The target is a type II toxin-antitoxin system toxin of the RelE/ParE family, from Pseudomonadota.

Target sequence: MNAQHAHKLKLILSAMHVAEQADDLRAPASWRLHTLSGRYVGYWSLTVNGNWRVIFKFVGNDIELVDYLDYH
Starting binder, a minibinder of 79 residues: MPRPNGLRVRIKLEFEFEGKTITMNFPATAKNILEVKRELRRILKIVEGDEKARERVEHYLRVMDVALEVYLEIEAANQ

Predicted complex (target, then binder):
């Protein structure tokens, strides 16, 4: 994981810690917050960089952060 | 308005080894992240001969390093 990738991940984790709802994660636009389908139905995605994403789900008052995936 | 009682982050790690899915799921705290890092280092020795599992565990160790820095900072600010 390069320094740029680590920095973006820190920003995302910090934002999730204080978020009250999904819309709190909609800025910055470069994160491209959106929902997923298929096996990840019910999950949300944020972009770390082109191929790397943070996948998460709301479970009651918790955000369950699931994975850091390389999407092609 | 700042909310110390906002949504809580849980971290789920998941990888395949010997045809089985290994899962860790825990609340994101500095203490828990440290414990998971120790377990991942132990697991790394077990999966060393499986390239895909080894690379996945190494990836998670790097992610936990970043998460630890974040949660140490958050928890220090809340003291």

Every structure and every binding outcome described here was computed, not measured.

The first step made four replacements together: L7F in a loop, R10K in the first strand, and V66L and I74H in the second helix. The set ranked worse than the starting design, which remained the working design. Yet F7 kept L7's backbone hydrogen bond with the target's A19 and touched more of its surface, K10 gained a salt bridge with the target's D62, and H74 gained a hydrogen bond to H17. L66 gave up K10 on the target for M1. These contacts do not explain the lower rank.

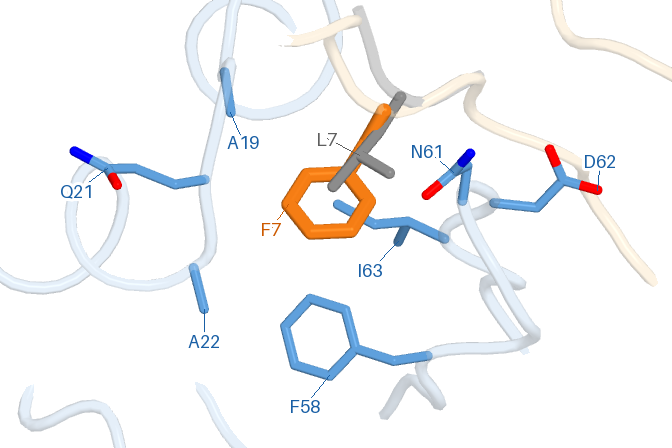
L7F, with the old side chain in gray, the new one in orange and the target's residues, including A19, F58, N61 and I63, in blue. Dashes in these pictures mark polar contacts in a single prediction; a bond that most other predictions lack is treated as absent in the text.

The second step combined M1Q, at the binder's loose first residue, with A67S, E69S and V70A in the second helix. The predicted effect was close to neutral, and the set was not carried forward. E69 had formed a salt bridge with the target's K10, which S69 could not, and A70 kept K10 but lost L13. Elsewhere the binder's unchanged Y71 picked up L13 and a hydrogen bond to H17, which may have offset those losses.

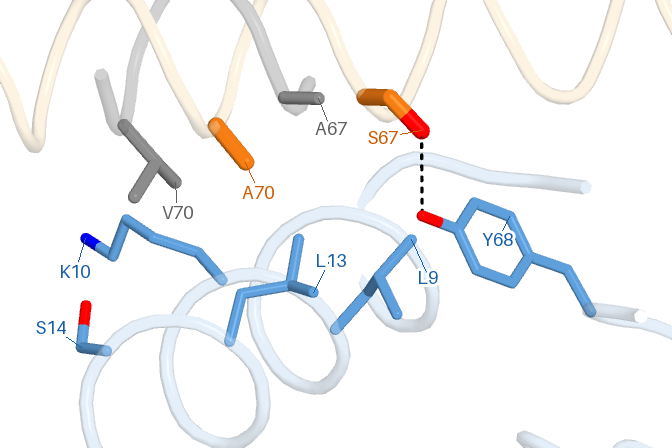
V70A and A67S, near the target's L9, K10, L13, S14 and Y68.

Next came L7Y in the loop and R56I in the second helix. The calculation placed this pair about level with the working design, which stayed unchanged. Y7 preserved the backbone bond with the target's A19 and most of the packing around F58, N61 and I63. I56 lost R56's salt bridge with the target's D67, as an uncharged side chain must. That loss was apparently affordable here.

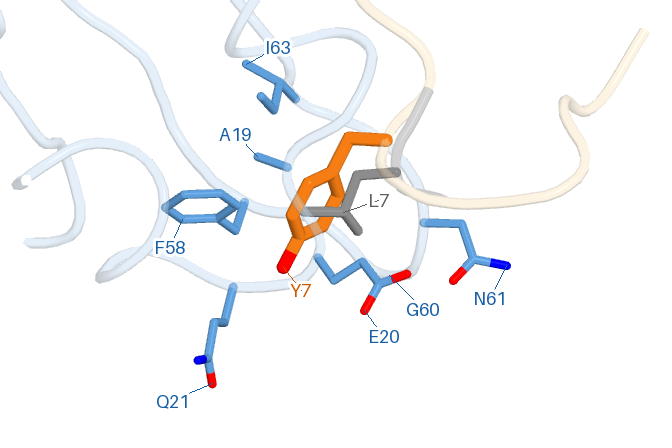
L7Y, beside the target's A19, E20, F58, N61 and I63.

The fourth step paired L7V with E69I. Again the change was predicted to be tolerated but brought no gain, so the working design stood. V7 lost the backbone bond with the target's A19 and nearly all of L7's packing, while I69 lost the salt bridge with K10. Such losses would suggest a poorer result, and the contacts do not show why the rank held.

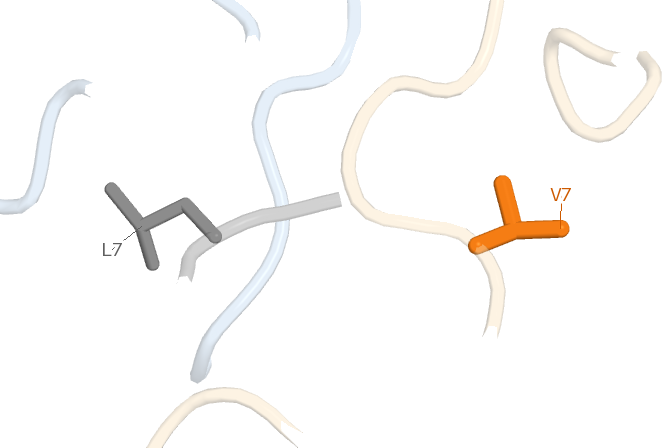
L7V, with the old binder laid onto the new pose and no target residue close enough to be drawn.

The fifth step changed two positions on the second helix, A67F and Y71H. It was strongly favored by the calculation, ranking far better, and became the working design. A67 had only grazed the target's L13, whereas F67 packed against L13, L65 and Y68. H71 packed on H17 and hydrogen-bonded to it. A plausible reason is that the large aromatic ring at 67 filled a greasy area that alanine left empty, though the two replacements were not tested apart.

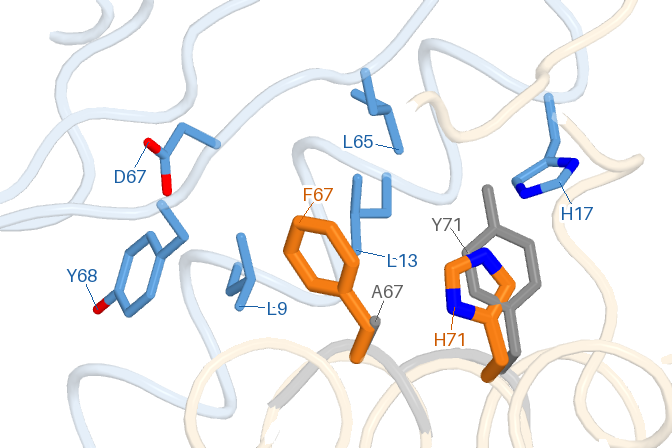
A67F and Y71H, with the old binder laid onto the new pose, near the target's L13, H17, L65 and Y68.

R10M in the first strand was then joined with E73I in the second helix. Predicted affinity was about the same, and neither replacement was kept. M10 retained R10's backbone bonds with the target's I63 and L65, still lay against D62, and added E64. I73 continued to pack on K10. With the contacts so well conserved, a level result is unsurprising.

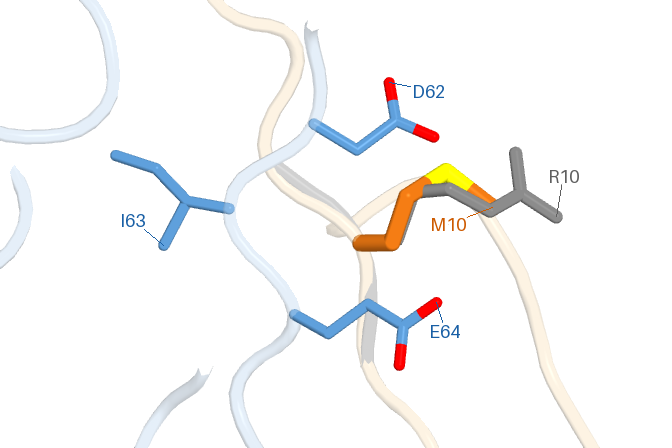
R10M, beside the target's D62, I63 and E64.

The seventh step returned to the loop with G6A and L7F. It ranked better, and both replacements entered the working design. G6 had made only slight contact, while A6 packed on the target's V18. F7 kept the backbone bond with A19 and spread over A19, E20, Q21, F58, N61, D62 and I63. The larger nonpolar surface probably helped, but the pair shares the credit, and L7F had earlier been part of a set that ranked worse.

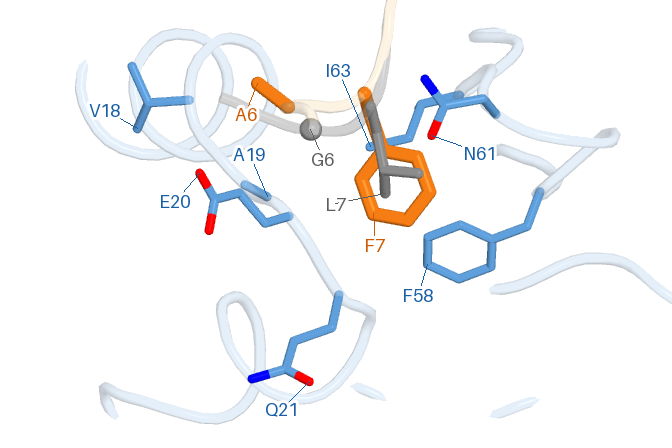
L7F and G6A, near the target's V18, A19, F58, N61 and I63.

Four replacements followed along the loop and first strand: N5Q, A6N, R10Y and K12N. Together they ranked worse, and the working design was retained. Q5 and N6 stayed near the residues their predecessors had touched, Y10 kept its packing on the target's D62 and its backbone bonds, and N12 held its backbone bond with L65 while packing on E64. Little contact was lost, so the contacts leave the drop unexplained.

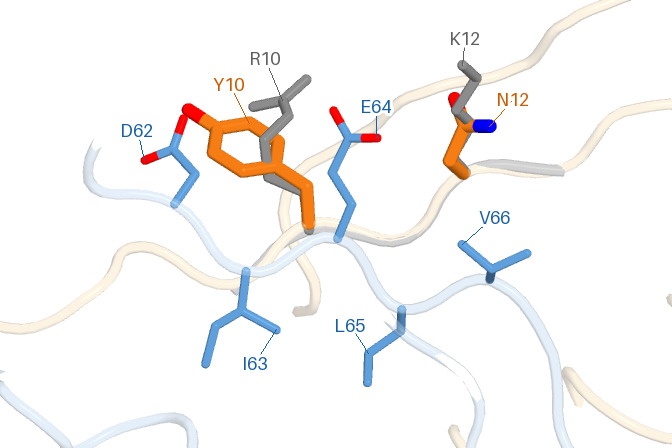
R10Y and K12N, along the target's D62, I63, E64, L65 and V66.

R10M appeared again, this time with E69L in the second helix. The predicted effect was once more near zero, and the working design did not change. M10 behaved as before, holding the backbone bonds and touching the target's D62 and E64. E69 had by now come to rest on M1, and L69 only brushed it. This seems to have been a minor contact.

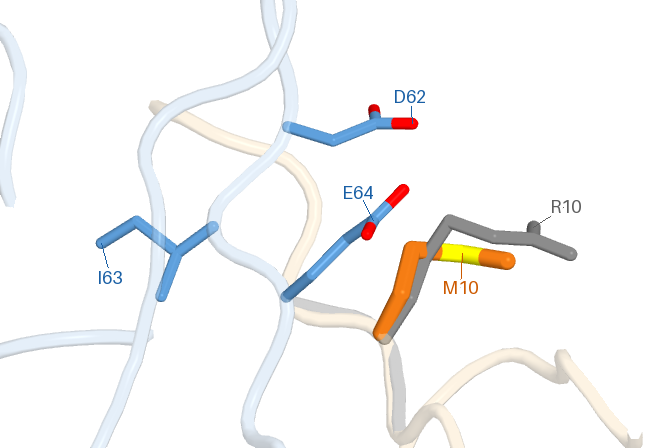
R10M, again near the target's D62, I63 and E64.

The tenth step combined A6K in the loop with E69D in the helix. These replacements were predicted to be tolerated, without improvement, and were set aside. K6 still packed on the target's V18, as A6 had, while D69 lost E69's contact with M1. Lysine's long chain may rest on V18 while its charge stays in water.

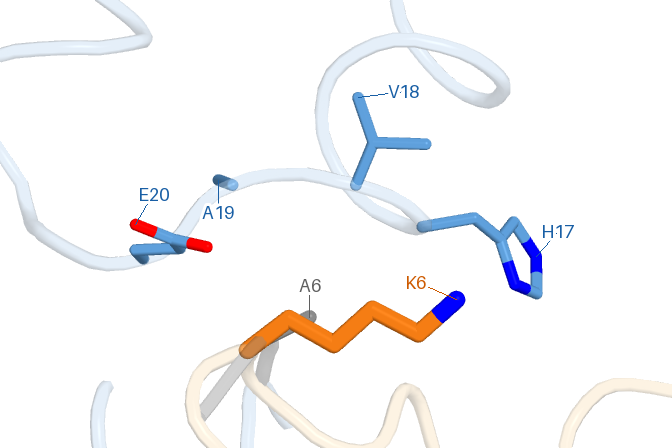
A6K, near the target's H17, V18, A19 and E20.

R10K, F67L, V70S and E73Q were introduced together. The set was strongly disfavored, ranking far worse, and was dropped. K10 even gained a salt bridge with the target's D62, but L67 merely grazed L9 and L13 and lost L65 and Y68 altogether. Q73 lost the salt bridge with K10, and the unchanged H71 came away from H17. The smaller, non-aromatic L67 is a likely contributor, though not an isolated one.

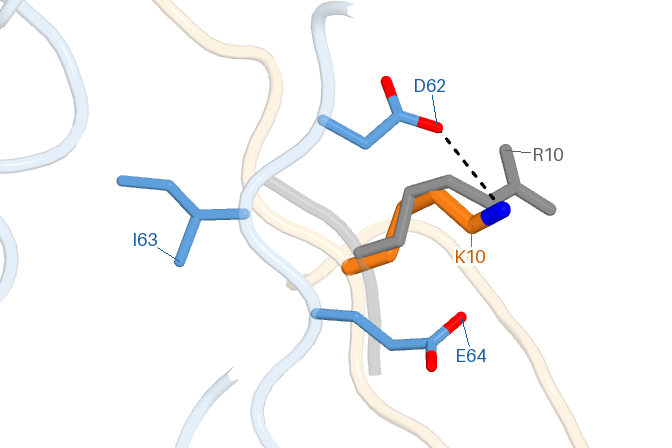
R10K, beside the target's D62, I63 and E64.

The next step joined R3P in the loop with L68H, E69F and H71Y in the second helix. It ranked better, and all four replacements were carried forward. R3 had made no steady contact, and P3 packed on the target's V18 and E20. F69 packed on A6 in place of M1, and Y71 kept H17 while adding L13. Residue 68 touched nothing before or after. The added nonpolar contact may account for the gain, but no single replacement can claim it.

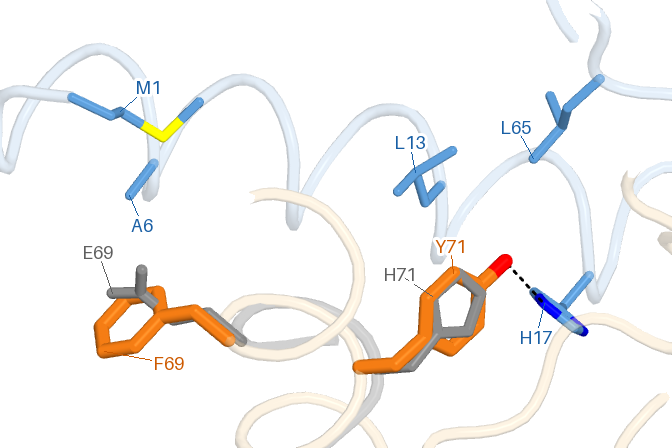
H71Y and E69F, near the target's M1, A6, L13, H17 and L65.

A6L and R10H were tried next, and the predicted effect was negative, so the working design was kept. L6 held the target's V18 and added E20, though the neighboring P3 lost V18. H10 kept R10's packing on D62 and both backbone bonds. The contacts account for little of the decline.

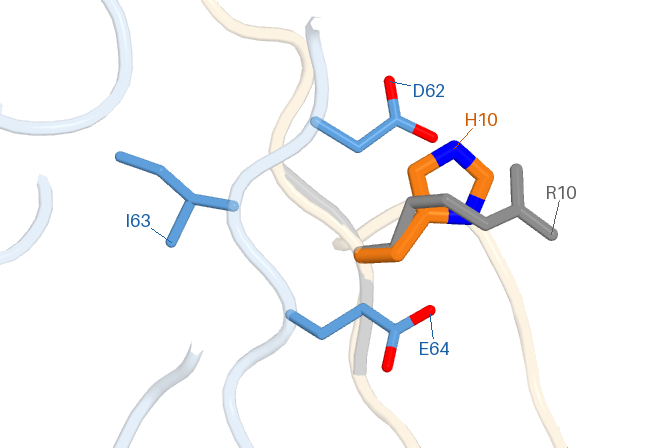
R10H, beside the target's D62, I63 and E64.

Two replacements in the first strand, V9Y and I11V, came next. Predicted affinity fell far below that of the working design, which was retained. Y9 gained hydrogen bonds to the backbone of the target's L13 and H17, but the whole binder shifted, V11 only skimmed L65, and P3 and N5 lost their packing. Perhaps the bulkier tyrosine could not be housed without moving the binder.

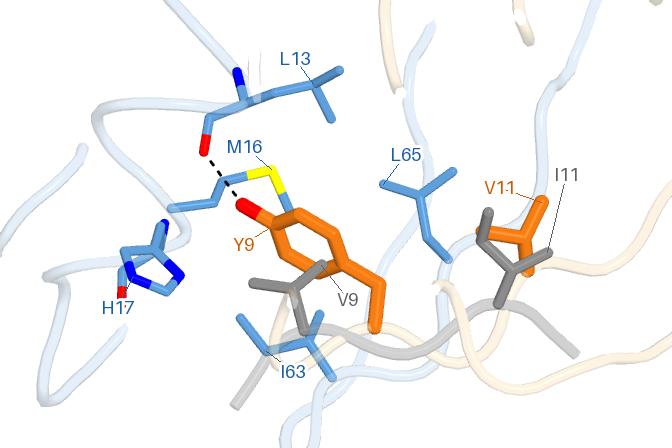
V9Y and I11V, near the target's L13, M16, H17, I63 and L65.

The fifteenth step made F7L and R8I, neighbors where the loop meets the first strand. They ranked worse and were not adopted. L7 lost the backbone bond with the target's A19 and packed only on N61, whereas F7 had covered seven residues. I8 lost R8's salt bridge with D62, since isoleucine has no charge to offer, which probably contributed.

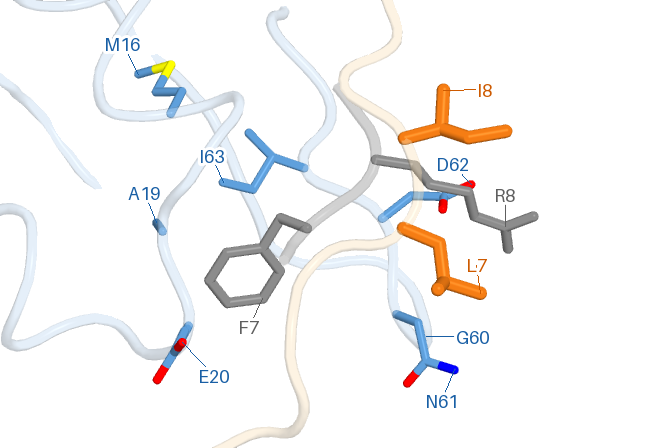
F7L and R8I, near the target's A19, E20, N61, D62 and I63.

R8I recurred alongside I11Q, Y71M and E73Q. This combination was predicted to be highly damaging, and the working design stood. The salt bridges from R8 to the target's D62 and from E73 to K10 both vanished, Q11 left L65, and M71 lost H17 and L13. The binder also shifted. Removing charged partners and placing a polar side chain at 11 plausibly weakened the fit together.

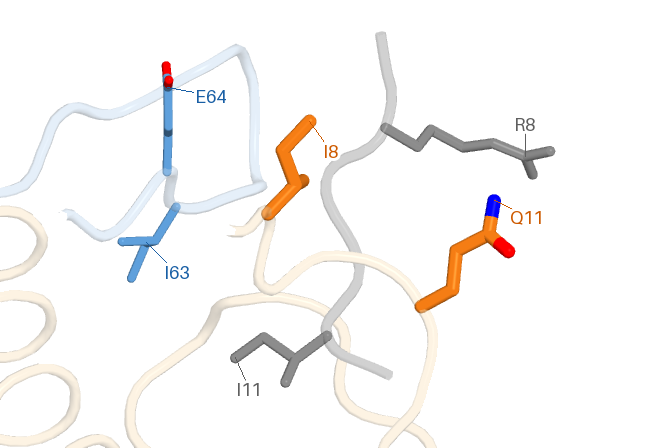
R8I and I11Q, with the old binder laid onto the new pose, near the target's I63 and E64.

A28M in a loop was then combined with F69L, V70K and E73D in the second helix. The calculation put the result far below the working design, and nothing was kept. M28 gained the target's L65 and K70 touched more residues than V70 had, but L69 lost A6 and D73 lost the salt bridge with K10. K70 also set a positive charge near K10, a likely source of repulsion.

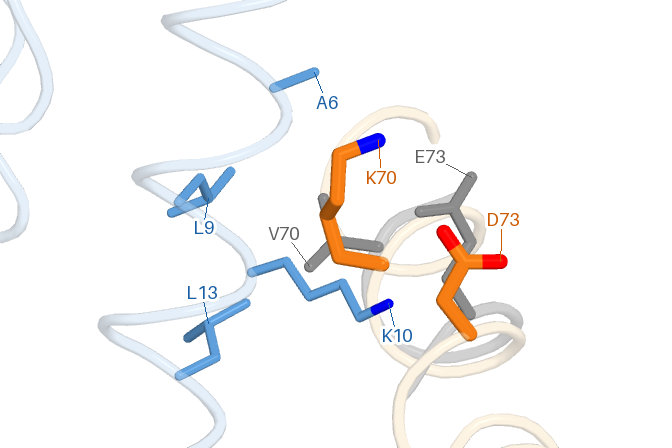
V70K and E73D, near the target's A6, L9, K10 and L13.

N5G in the loop and V63S in the second helix ranked worse as a pair, leaving the working design in place. G5, with no side chain, lost N5's packing on the target's E20. S63 exchanged V63's packing on Y68 for a hydrogen bond to that residue's backbone. P3 and E73 lost their contacts too. Less nonpolar surface at 63 may have hurt.

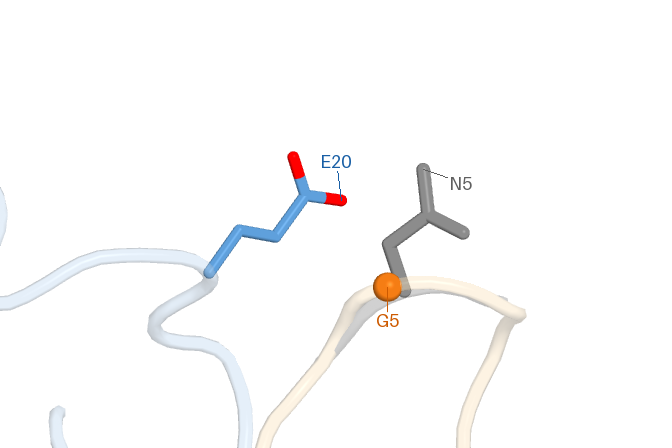
N5G, near the target's E20.

A6Q and R8K followed, and this pair was also disfavored, so it was not carried forward. Q6 added E20 and a bond from its own backbone to the target's N61, but P3 lost both V18 and E20. K8 kept its backbone bonds yet lost the packing and salt bridge with D62. Having a positive charge was evidently not enough when the modelled contact was missing.

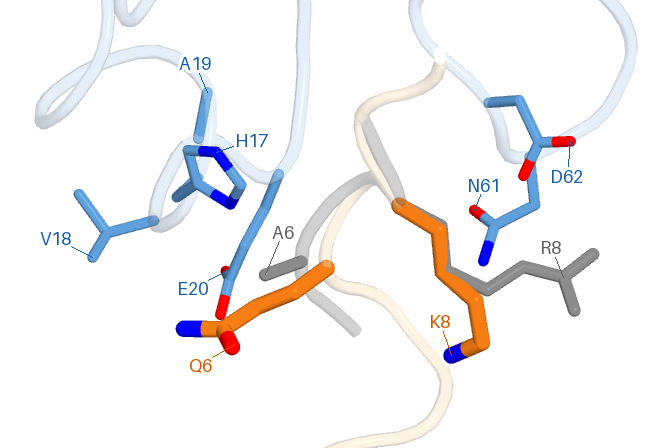
A6Q and R8K, near the target's V18, A19, E20, N61 and D62.

The best design overall was therefore the one formed at the twelfth step, predicted to rank far better than the start. It carries R3P, G6A, L7F, A67F, L68H and E69F, with Y71 back to its original identity.

Final design: MPPPNAFRVRIKLEFEFEGKTITMNFPATAKNILEVKRELRRILKIVEGDEKARERVEHYLRVMDVFHFVYLEIEAANQ

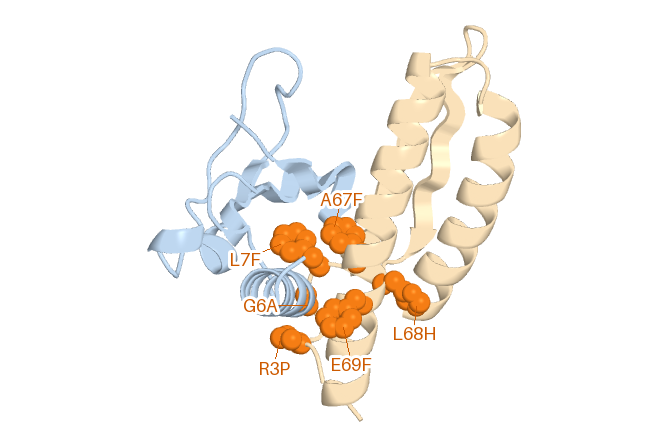
The whole final complex, with the target in pale blue, the binder in pale orange and the side chains that differ from the start as orange spheres.

The predictions favor a binder that meets this target on two fronts. On the second helix, they favor a large aromatic side chain at 67, against the target's L13, L65 and Y68, and a residue at 71 that can both pack on and hydrogen-bond to H17, as tyrosine and histidine did. Phenylalanine at 69 came with a gain, though several other residues were tolerated there earlier. Position 70 is best left small and nonpolar, away from a positive charge near K10, and a glutamate at 73 can pair with K10, though isoleucine was tolerated before the later changes.

Along the loop and first strand, the predictions favor phenylalanine at 7, a small residue at 6 and arginine at 8, facing D62. Arginine at 10 was never bettered, although methionine matched it. Positions 9 and 11 seem to want modest nonpolar side chains. The changes to avoid are those that strip the ring from 67, the charge from 8 or the nonpolar character from 11. Most of these lessons come from replacements made together, so they are leanings, and a gain in contacts alone did not reliably predict a better rank.